# A minibinder interface on ribosomal RNA small subunit methyltransferase D

An arginine, set beside a histidine on a β-strand, marked one side of the binding site on ribosomal RNA small subunit methyltransferase D from Pseudomonadota. The site also included a helical leucine, a glutamate and several glycine-containing loops. All structures and outcomes described here came from computation, not experiment.

Target sequence: MKNNLLRIIGGEWRSRQLRFADVPGLRPTPDRVRETLFNWLQLQIPGARCLDLFAGSGALGLEALSRGASEVVMVEKHPAAAKALRDNIALLGAQHAQLVHDDALRFLQRETEGYEVIFLDPPFRKNLLEPVLDTLLAKSLLKPGGMIYLEHESDARIDFSRFNLNIHRETQAGQVKSFLLI

Starting binder sequence: MEEHLKGHSPESKALIYEAMGVAEEIAASRIAKGKESPEIAAIHLQLYFQFLRQKTPEELRAIIRKLKKIAQ

Structure prediction before any mutation:
């Protein structure tokens, strides 16, 4: 029997386990990758307004909130994933989590307030990252001093300088490359 | 730098400097543990200063409490 459990690694909800929806292609960022990412973001998360644009299970957004983010906006378009995420927000009593049940690009078109940390973990092979990066740049949605976390498949090619972004950190685990952009 | 804060109240300046002090302690610990190079830490601290400049005193007090937990 399949067990869809997400573990919160650090912060207020450390070691909590949450069920996430059984949706094709929905897999939380692995524990080791999340641990590395949040070690990189140790200073940037406390007090930050964060965006989890492809929230899925909420692995990134809920971890950020657990580690002291002041607010996390989580965008998820799939109804079952959004419902499971909403239930987990309620279970945690996560007062500063906002779930937006919507398409990522549609959400960005109407958003006017910036973020200090943005997580971009879209479904692979859908060519979603460059339109998202274009929109983030055009609307200045990354605040001064902000950072973008981004995952893509290892054989993808993105020139981040086209979006006025530089690679600050990068790592690879299997077929996934992960970047912290500034 | 002090020039970047000239439009800030004395209260905000004091809180920003306090937060930066704790952030520098955290960065020094990470460097000592081999978790971060001094060059990368410096970039993080510059970005962190830009982040702090945008915060209200109430937000800065909350941030300082969270940073002190990380530093201990």

The binder's first helix rested on target L43, its second ran from target H168 past G145 to E116, and its third lay against target Q42, P46 and G47. Each variant was made from and compared with the reference, the best design up to that point.

## The strand face and neighboring loops

The variant E36K/I43K was computed to be strongly unfavorable. In the reference, binder loop residue E36 formed a salt bridge with target R169, and I43 in the second helix packed against target H168. The variant could not be placed reliably, so repulsion between the new lysines and the target arginine remained a conjecture.

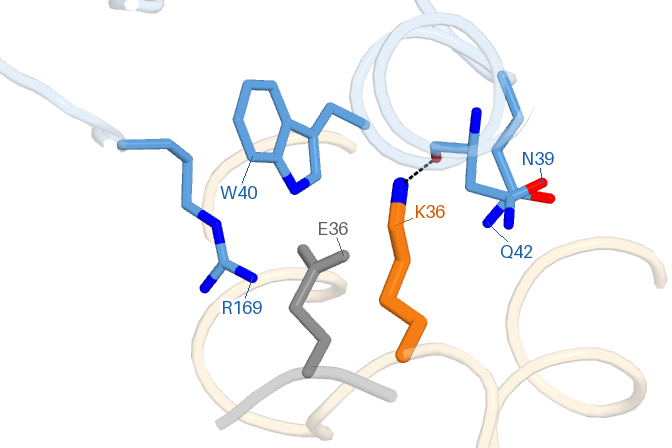
E36K near target N39, W40, Q42 and R169, with the old side chain gray, the new one orange and target residues blue. Throughout, dashed lines are the polar contacts of just the one model drawn; the discussion ignores those that don't recur across predictions.

Combining I43V with the third-helix edits I63W and I70T was also computed to be highly unfavorable. The three isoleucines had contacted target H168, G47 and Q42, respectively. Changing their size or polarity may have spoiled that fit, but no dependable model of the complex emerged.

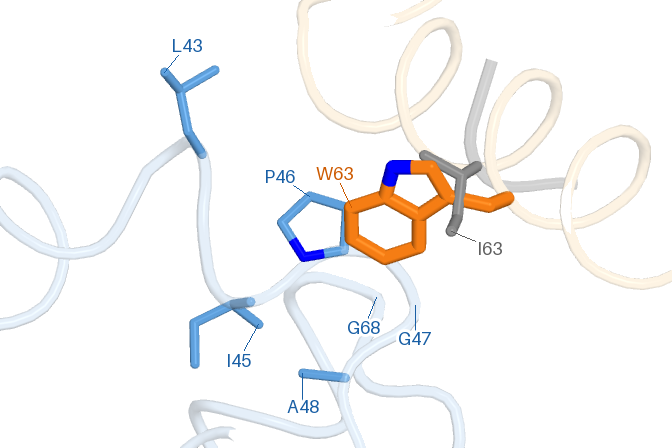
I63W, overlaid on the reference pose, near target P46, G47 and G68.

For I40Y, L47W and K55E together, the computed effect was again strongly unfavorable. In the second helix, I40 had touched target H168, and L47 target G145 and I182. Binder loop residue K55 had bonded to the backbone of target G47 and paired with target E116. Reversing its charge plausibly hurt, although the binding mode was uncertain.

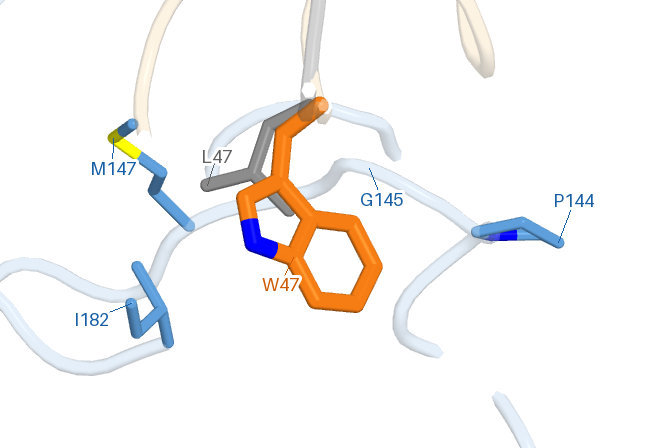
L47W, overlaid on the reference pose, near target G145, M147 and I182.

The edits E36Y, I40S and L47Y were computed to be unfavorable. Binder Y36 lay against target L43, giving up the salt bridge to target R169, which instead hydrogen-bonded to binder S40. Binder Y47 kept the leucine's partners and added target M147, while binder K55 lost its backbone bond. The new contacts apparently did not repay the losses.

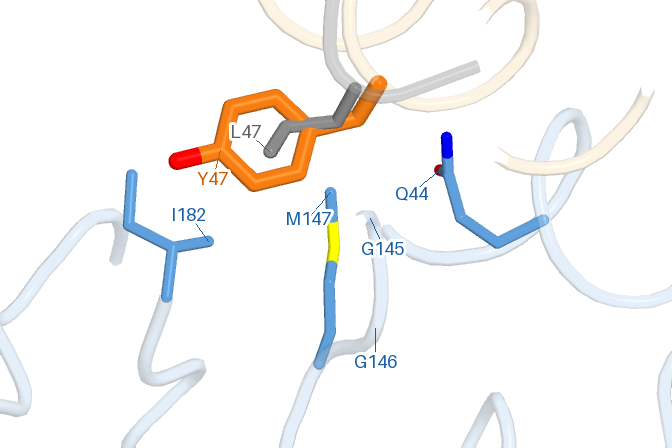
L47Y beside target G145, M147 and I182.

A variant carrying I43Y, K55V and I70N was computed to be markedly unfavorable, leaving the starting design as the reference. Valine could not reproduce the lysine's pairing with target E116, and the other edits replaced isoleucines lying against target H168 and Q42. Without a trustworthy structure, the cause stayed unresolved.

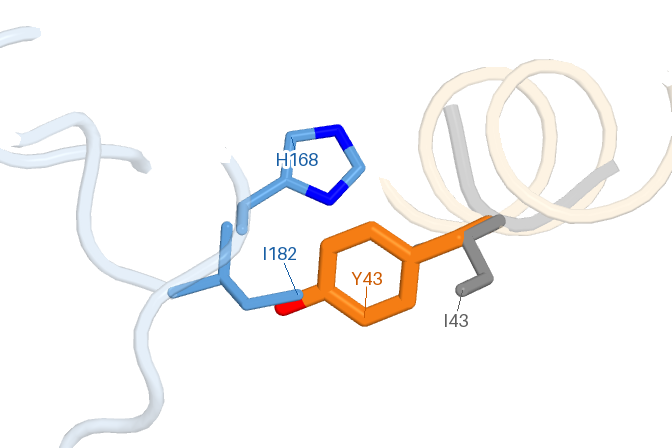
I43Y, overlaid on the reference pose, near target H168 and I182.

## The center of the site, from target Q44 to H168

Together, R30K, I40T and F51R were computed to be favorable, and all were carried forward. In the first helix, R30 had sat near the like charge of target R169, whereas K30 bonded to the backbone of target N39. Binder T40 only grazed the strand. In the second helix, F51 had packed against target G47, A48 and E116; R51 kept the latter two and hydrogen-bonded to the backbone of target Q44. Reduced repulsion and new backbone bonds could both have contributed.

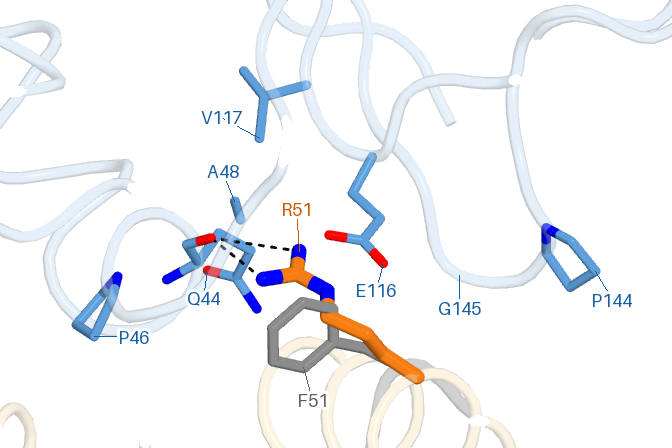
F51R among target Q44, A48 and E116.

The second-helix pair H44E and Q50M was likewise computed to be favorable and entered the reference. Binder E44 preserved the histidine's hydrogen bond and packing with target H168 and added a salt bridge to target R169. Binder M50 settled against target P144 and G145, which the glutamine had scarcely reached in the preceding reference. A flexible nonpolar chain probably suited this proline-glycine surface, but neither edit was tested alone.

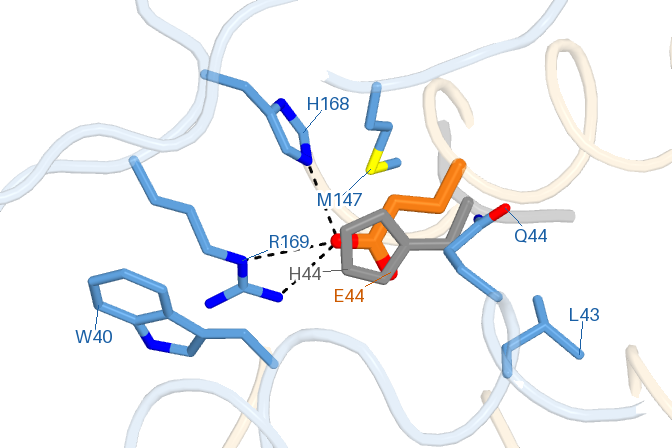
H44E beside target Q44, H168 and R169.

With A23S, E44M and R51E, the computed change was unfavorable. In the first helix, S23 largely lost the alanine's contact with target L43. Binder M44 still packed against target H168 but could neither hydrogen-bond to it nor pair with target R169. Binder E51 gave up the arginine's bonds to target Q44 and brought a negative charge near target E116, a likely penalty.

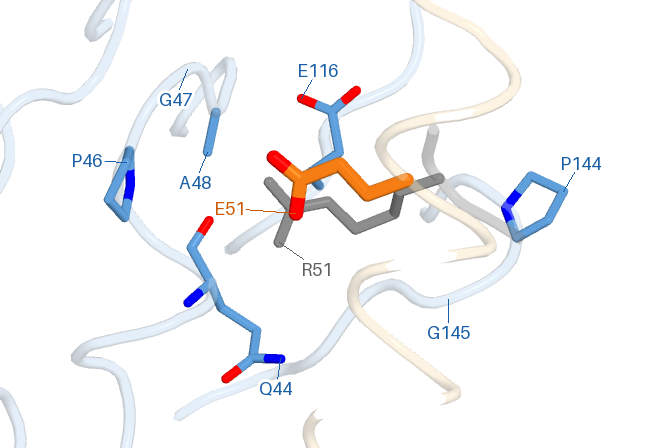
R51E near target Q44, A48 and E116.

The combination K30H, Y48R and I63L was computed to be unfavorable as well. Binder H30 bonded to target Q42, and binder L63 packed against target P46. In the second helix, R48 exchanged the tyrosine's packing on target L43 for backbone bonds to target Q44 and P46. Binder A23, T40 and K66 all lost packing, which may have outweighed the added hydrogen bonds.

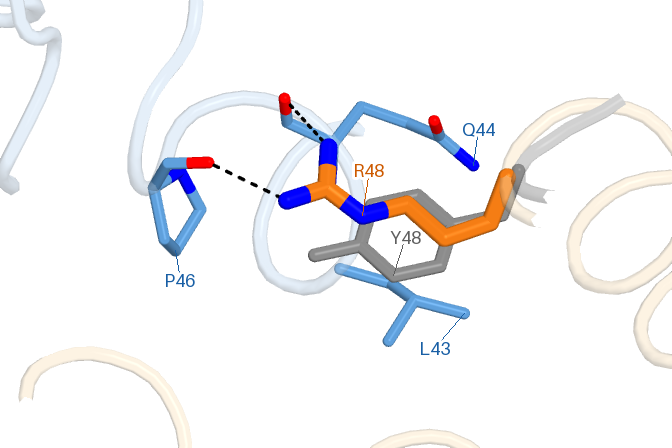
Y48R beside target L43, Q44 and P46.

Introducing I43W with E44R was computed to be strongly unfavorable. The tryptophan spread from target H168 onto M147 and I182, while binder L47 lost target I182 and binder M50 lost target G145. Binder R44 left the strand to bond with the backbone of target W40. Crowding by the large ring and repulsion from target R169 were both plausible causes.

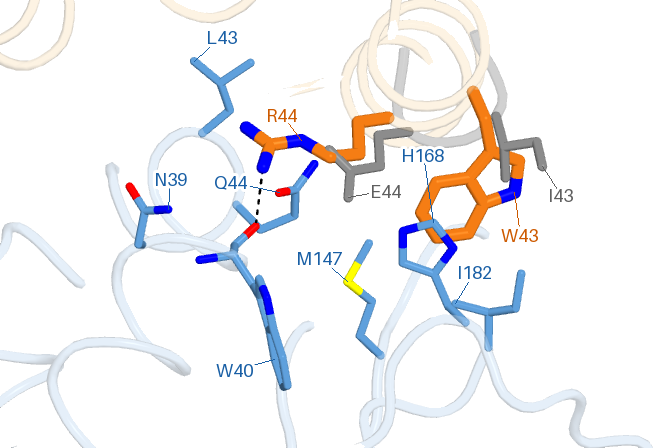
E44R and I43W among target W40, L43, H168 and I182.

On its own, E44T was computed to be neutral, and the reference kept glutamate. Threonine retained the hydrogen bond to target H168 but lost the packing there and the salt bridge to target R169. That bridge thus seemed dispensable, although contacts gained by binder I26, K30 and T40 may have compensated.

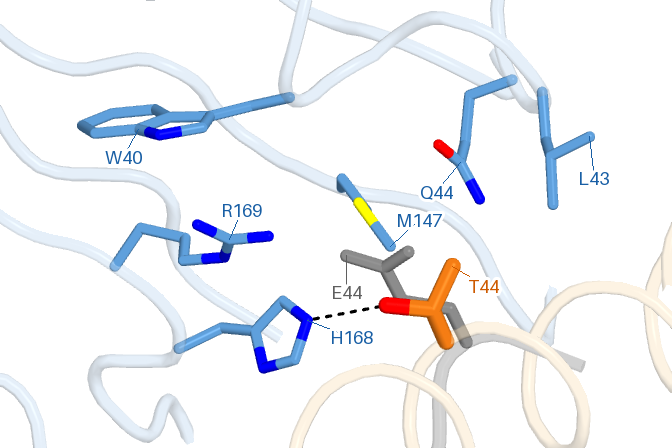
E44T near target M147, H168 and R169.

## The surface around target L43 and P46

The single edit Y48A was computed to be favorable and was adopted. The tyrosine had packed against target L43, which the alanine hardly touched. Some neighboring packing was lost, but binder I26 regained target L43, and binder K30 and E44 gained hydrogen bonds with target N39 and Q44, respectively. Binder R51 now bonded to the backbone of target L43, Q44 and P46 and formed a salt bridge with target E116. Removing the ring may have let its neighbors seat better.

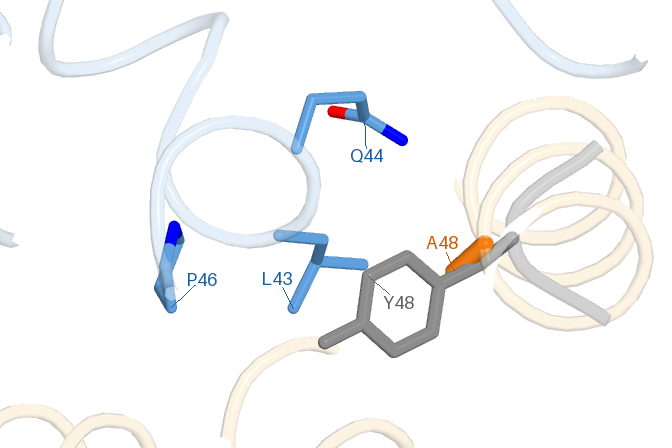
Y48A beside target L43, Q44 and P46.

The computed effect of I43M, E44D and L45Y, all in the second helix, was neutral, and none was retained. Binder M43 reached target I182 as well as H168. Binder D44 kept the glutamate's polar bonds without its packing, and binder Y45 largely lost the leucine's contact with target L43. Small gains and losses may have cancelled.

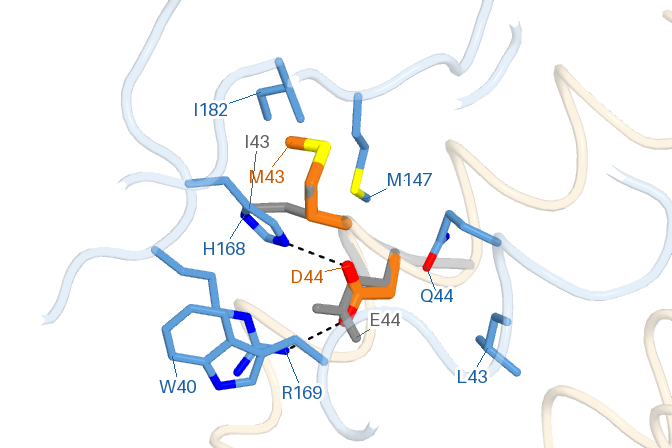
E44D and I43M near target H168, R169 and I182.

Shortening a first-helix side chain with I26V was also computed to be neutral, so isoleucine stayed. Both residues packed against target L43, suggesting that the extra carbon contributed little.

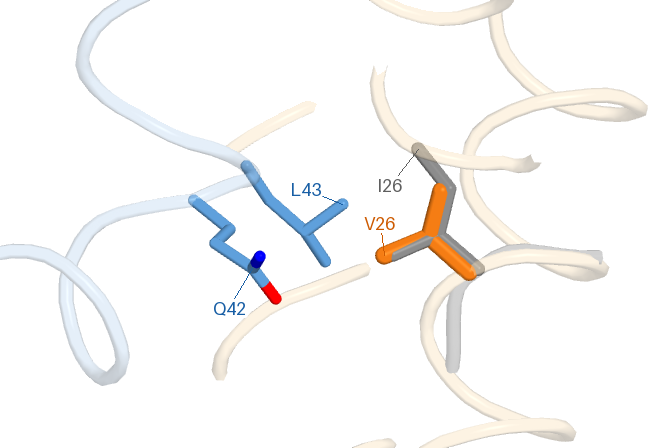
I26V beside target Q42 and L43.

The variant E36Q/R51Y/L67V was computed to be highly unfavorable. Binder Q36 held target R169 by a hydrogen bond in place of a salt bridge. Binder Y51 bonded to the backbone of target P46, G47 and A48 but had no charge to offer target E116. In the third helix, V67 kept the leucine's contact with target P46, though binder I63 lost its own. Removing both charge pairs was a plausible explanation, but the edits were not separated.

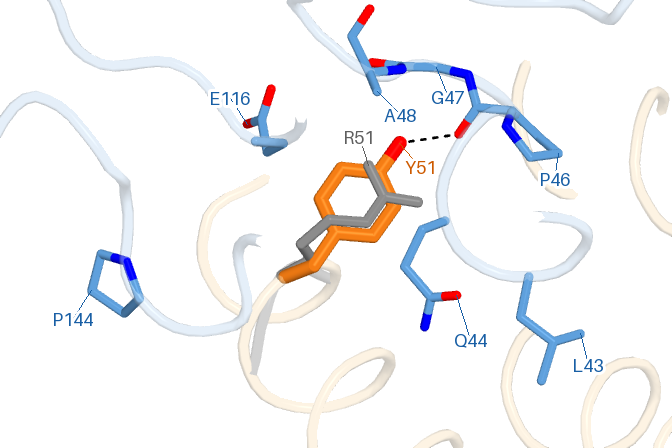
R51Y among target P46, G47, A48 and E116.

Pairing E44D with L67F made no appreciable computed difference, and the reference stood. Aspartate again preserved the polar bonds to target H168 and R169. Binder F67 reached target L43 in addition to P46, while binder I63 slipped off that proline, so packing appeared merely redistributed.

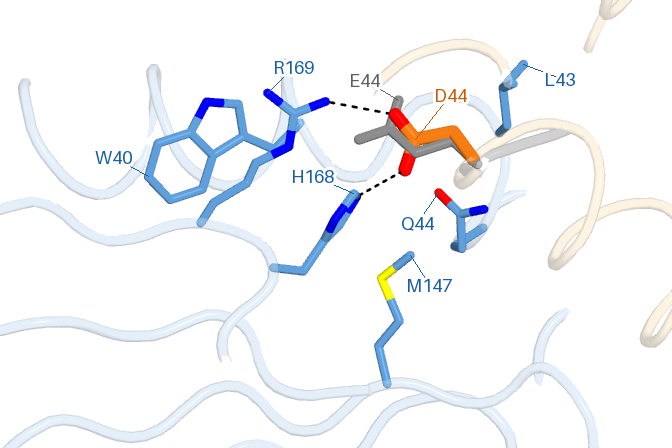
E44D near target Q44, H168 and R169.

Alone, L45F was computed to be neutral and was not carried forward. The phenylalanine only brushed target L43, where the leucine had packed, and binder A23 regained contact there. Coverage of the target leucine seemed to be shared among several binder residues.

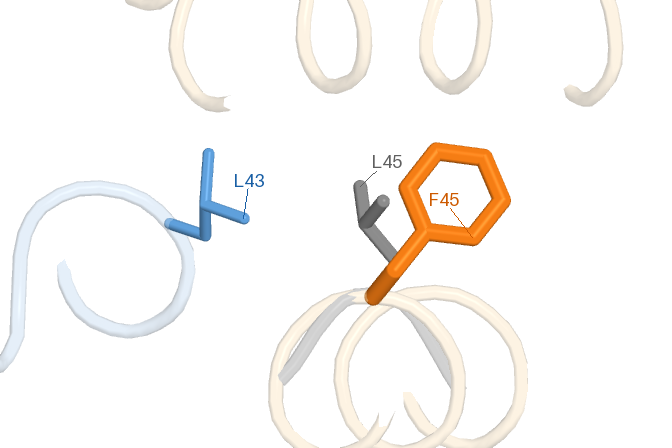
L45F beside target L43.

The edits L47F and A48Y were computed to be unfavorable. Binder F47 contacted target G145 and I182, as the leucine had. The restored tyrosine returned to target L43, while binder I26 and L45 left it and binder E44 lost its backbone hydrogen bond with target Q44. This partly reversed the changes seen with Y48A, implicating the tyrosine without clearing the phenylalanine.

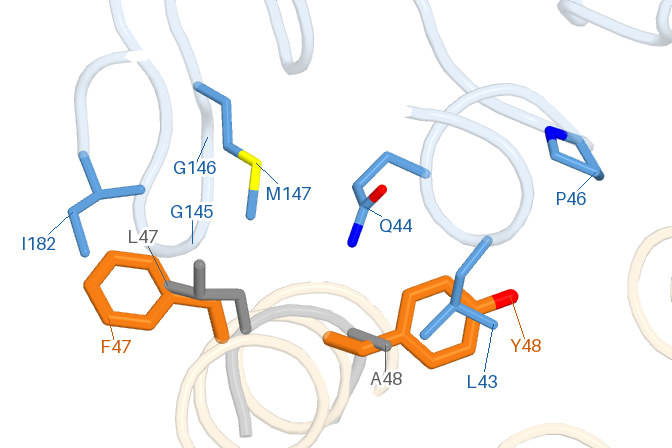
L47F and A48Y near target L43, Q44, G145 and I182.

## The interface as a whole

The best design was the reference established by Y48A, which also carried R30K, I40T, H44E, Q50M and F51R. It was computed to be far more favorable than the start, and its interface was predicted with confidence.

Final binder sequence: MEEHLKGHSPESKALIYEAMGVAEEIAASKIAKGKESPETAAIELQLAFMRLRQKTPEELRAIIRKLKKIAQ

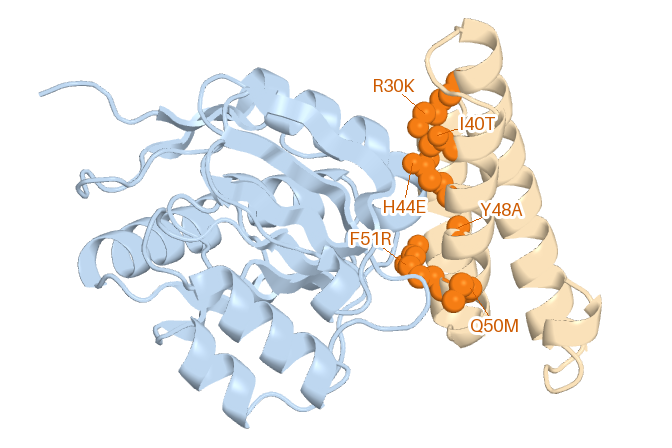
The final complex, with the target pale blue, the binder pale orange and side chains differing from the start as orange spheres.

The predictions favored a binder that complemented both charged parts of the site. Acidic residues at binder positions 36 and 44 faced target R169, although at 44 a hydrogen bond to target H168 appeared sufficient, with threonine and aspartate tolerated. Basic residues at binder positions 51 and 55 paired with target E116 and bonded to the target backbone between L43 and G47.

Around these polar contacts, the predictions favored medium-sized nonpolar side chains: binder I43 on target H168, L47 and M50 on the target surface around G145, I26 and L45 on target L43, and I63, L67 and I70 along target G47, P46 and Q42. Binder positions 26 and 45 accepted other hydrophobic residues, while position 48 did best with a small one, the only gain traced to a single edit.

The predictions argued against bulk at binder position 48. Less certainly, because those edits came in combinations, they also argued against aromatic rings at binder positions 43 and 47, a positive or purely nonpolar side chain at 44, and removing or reversing the charges at 36, 51 and 55.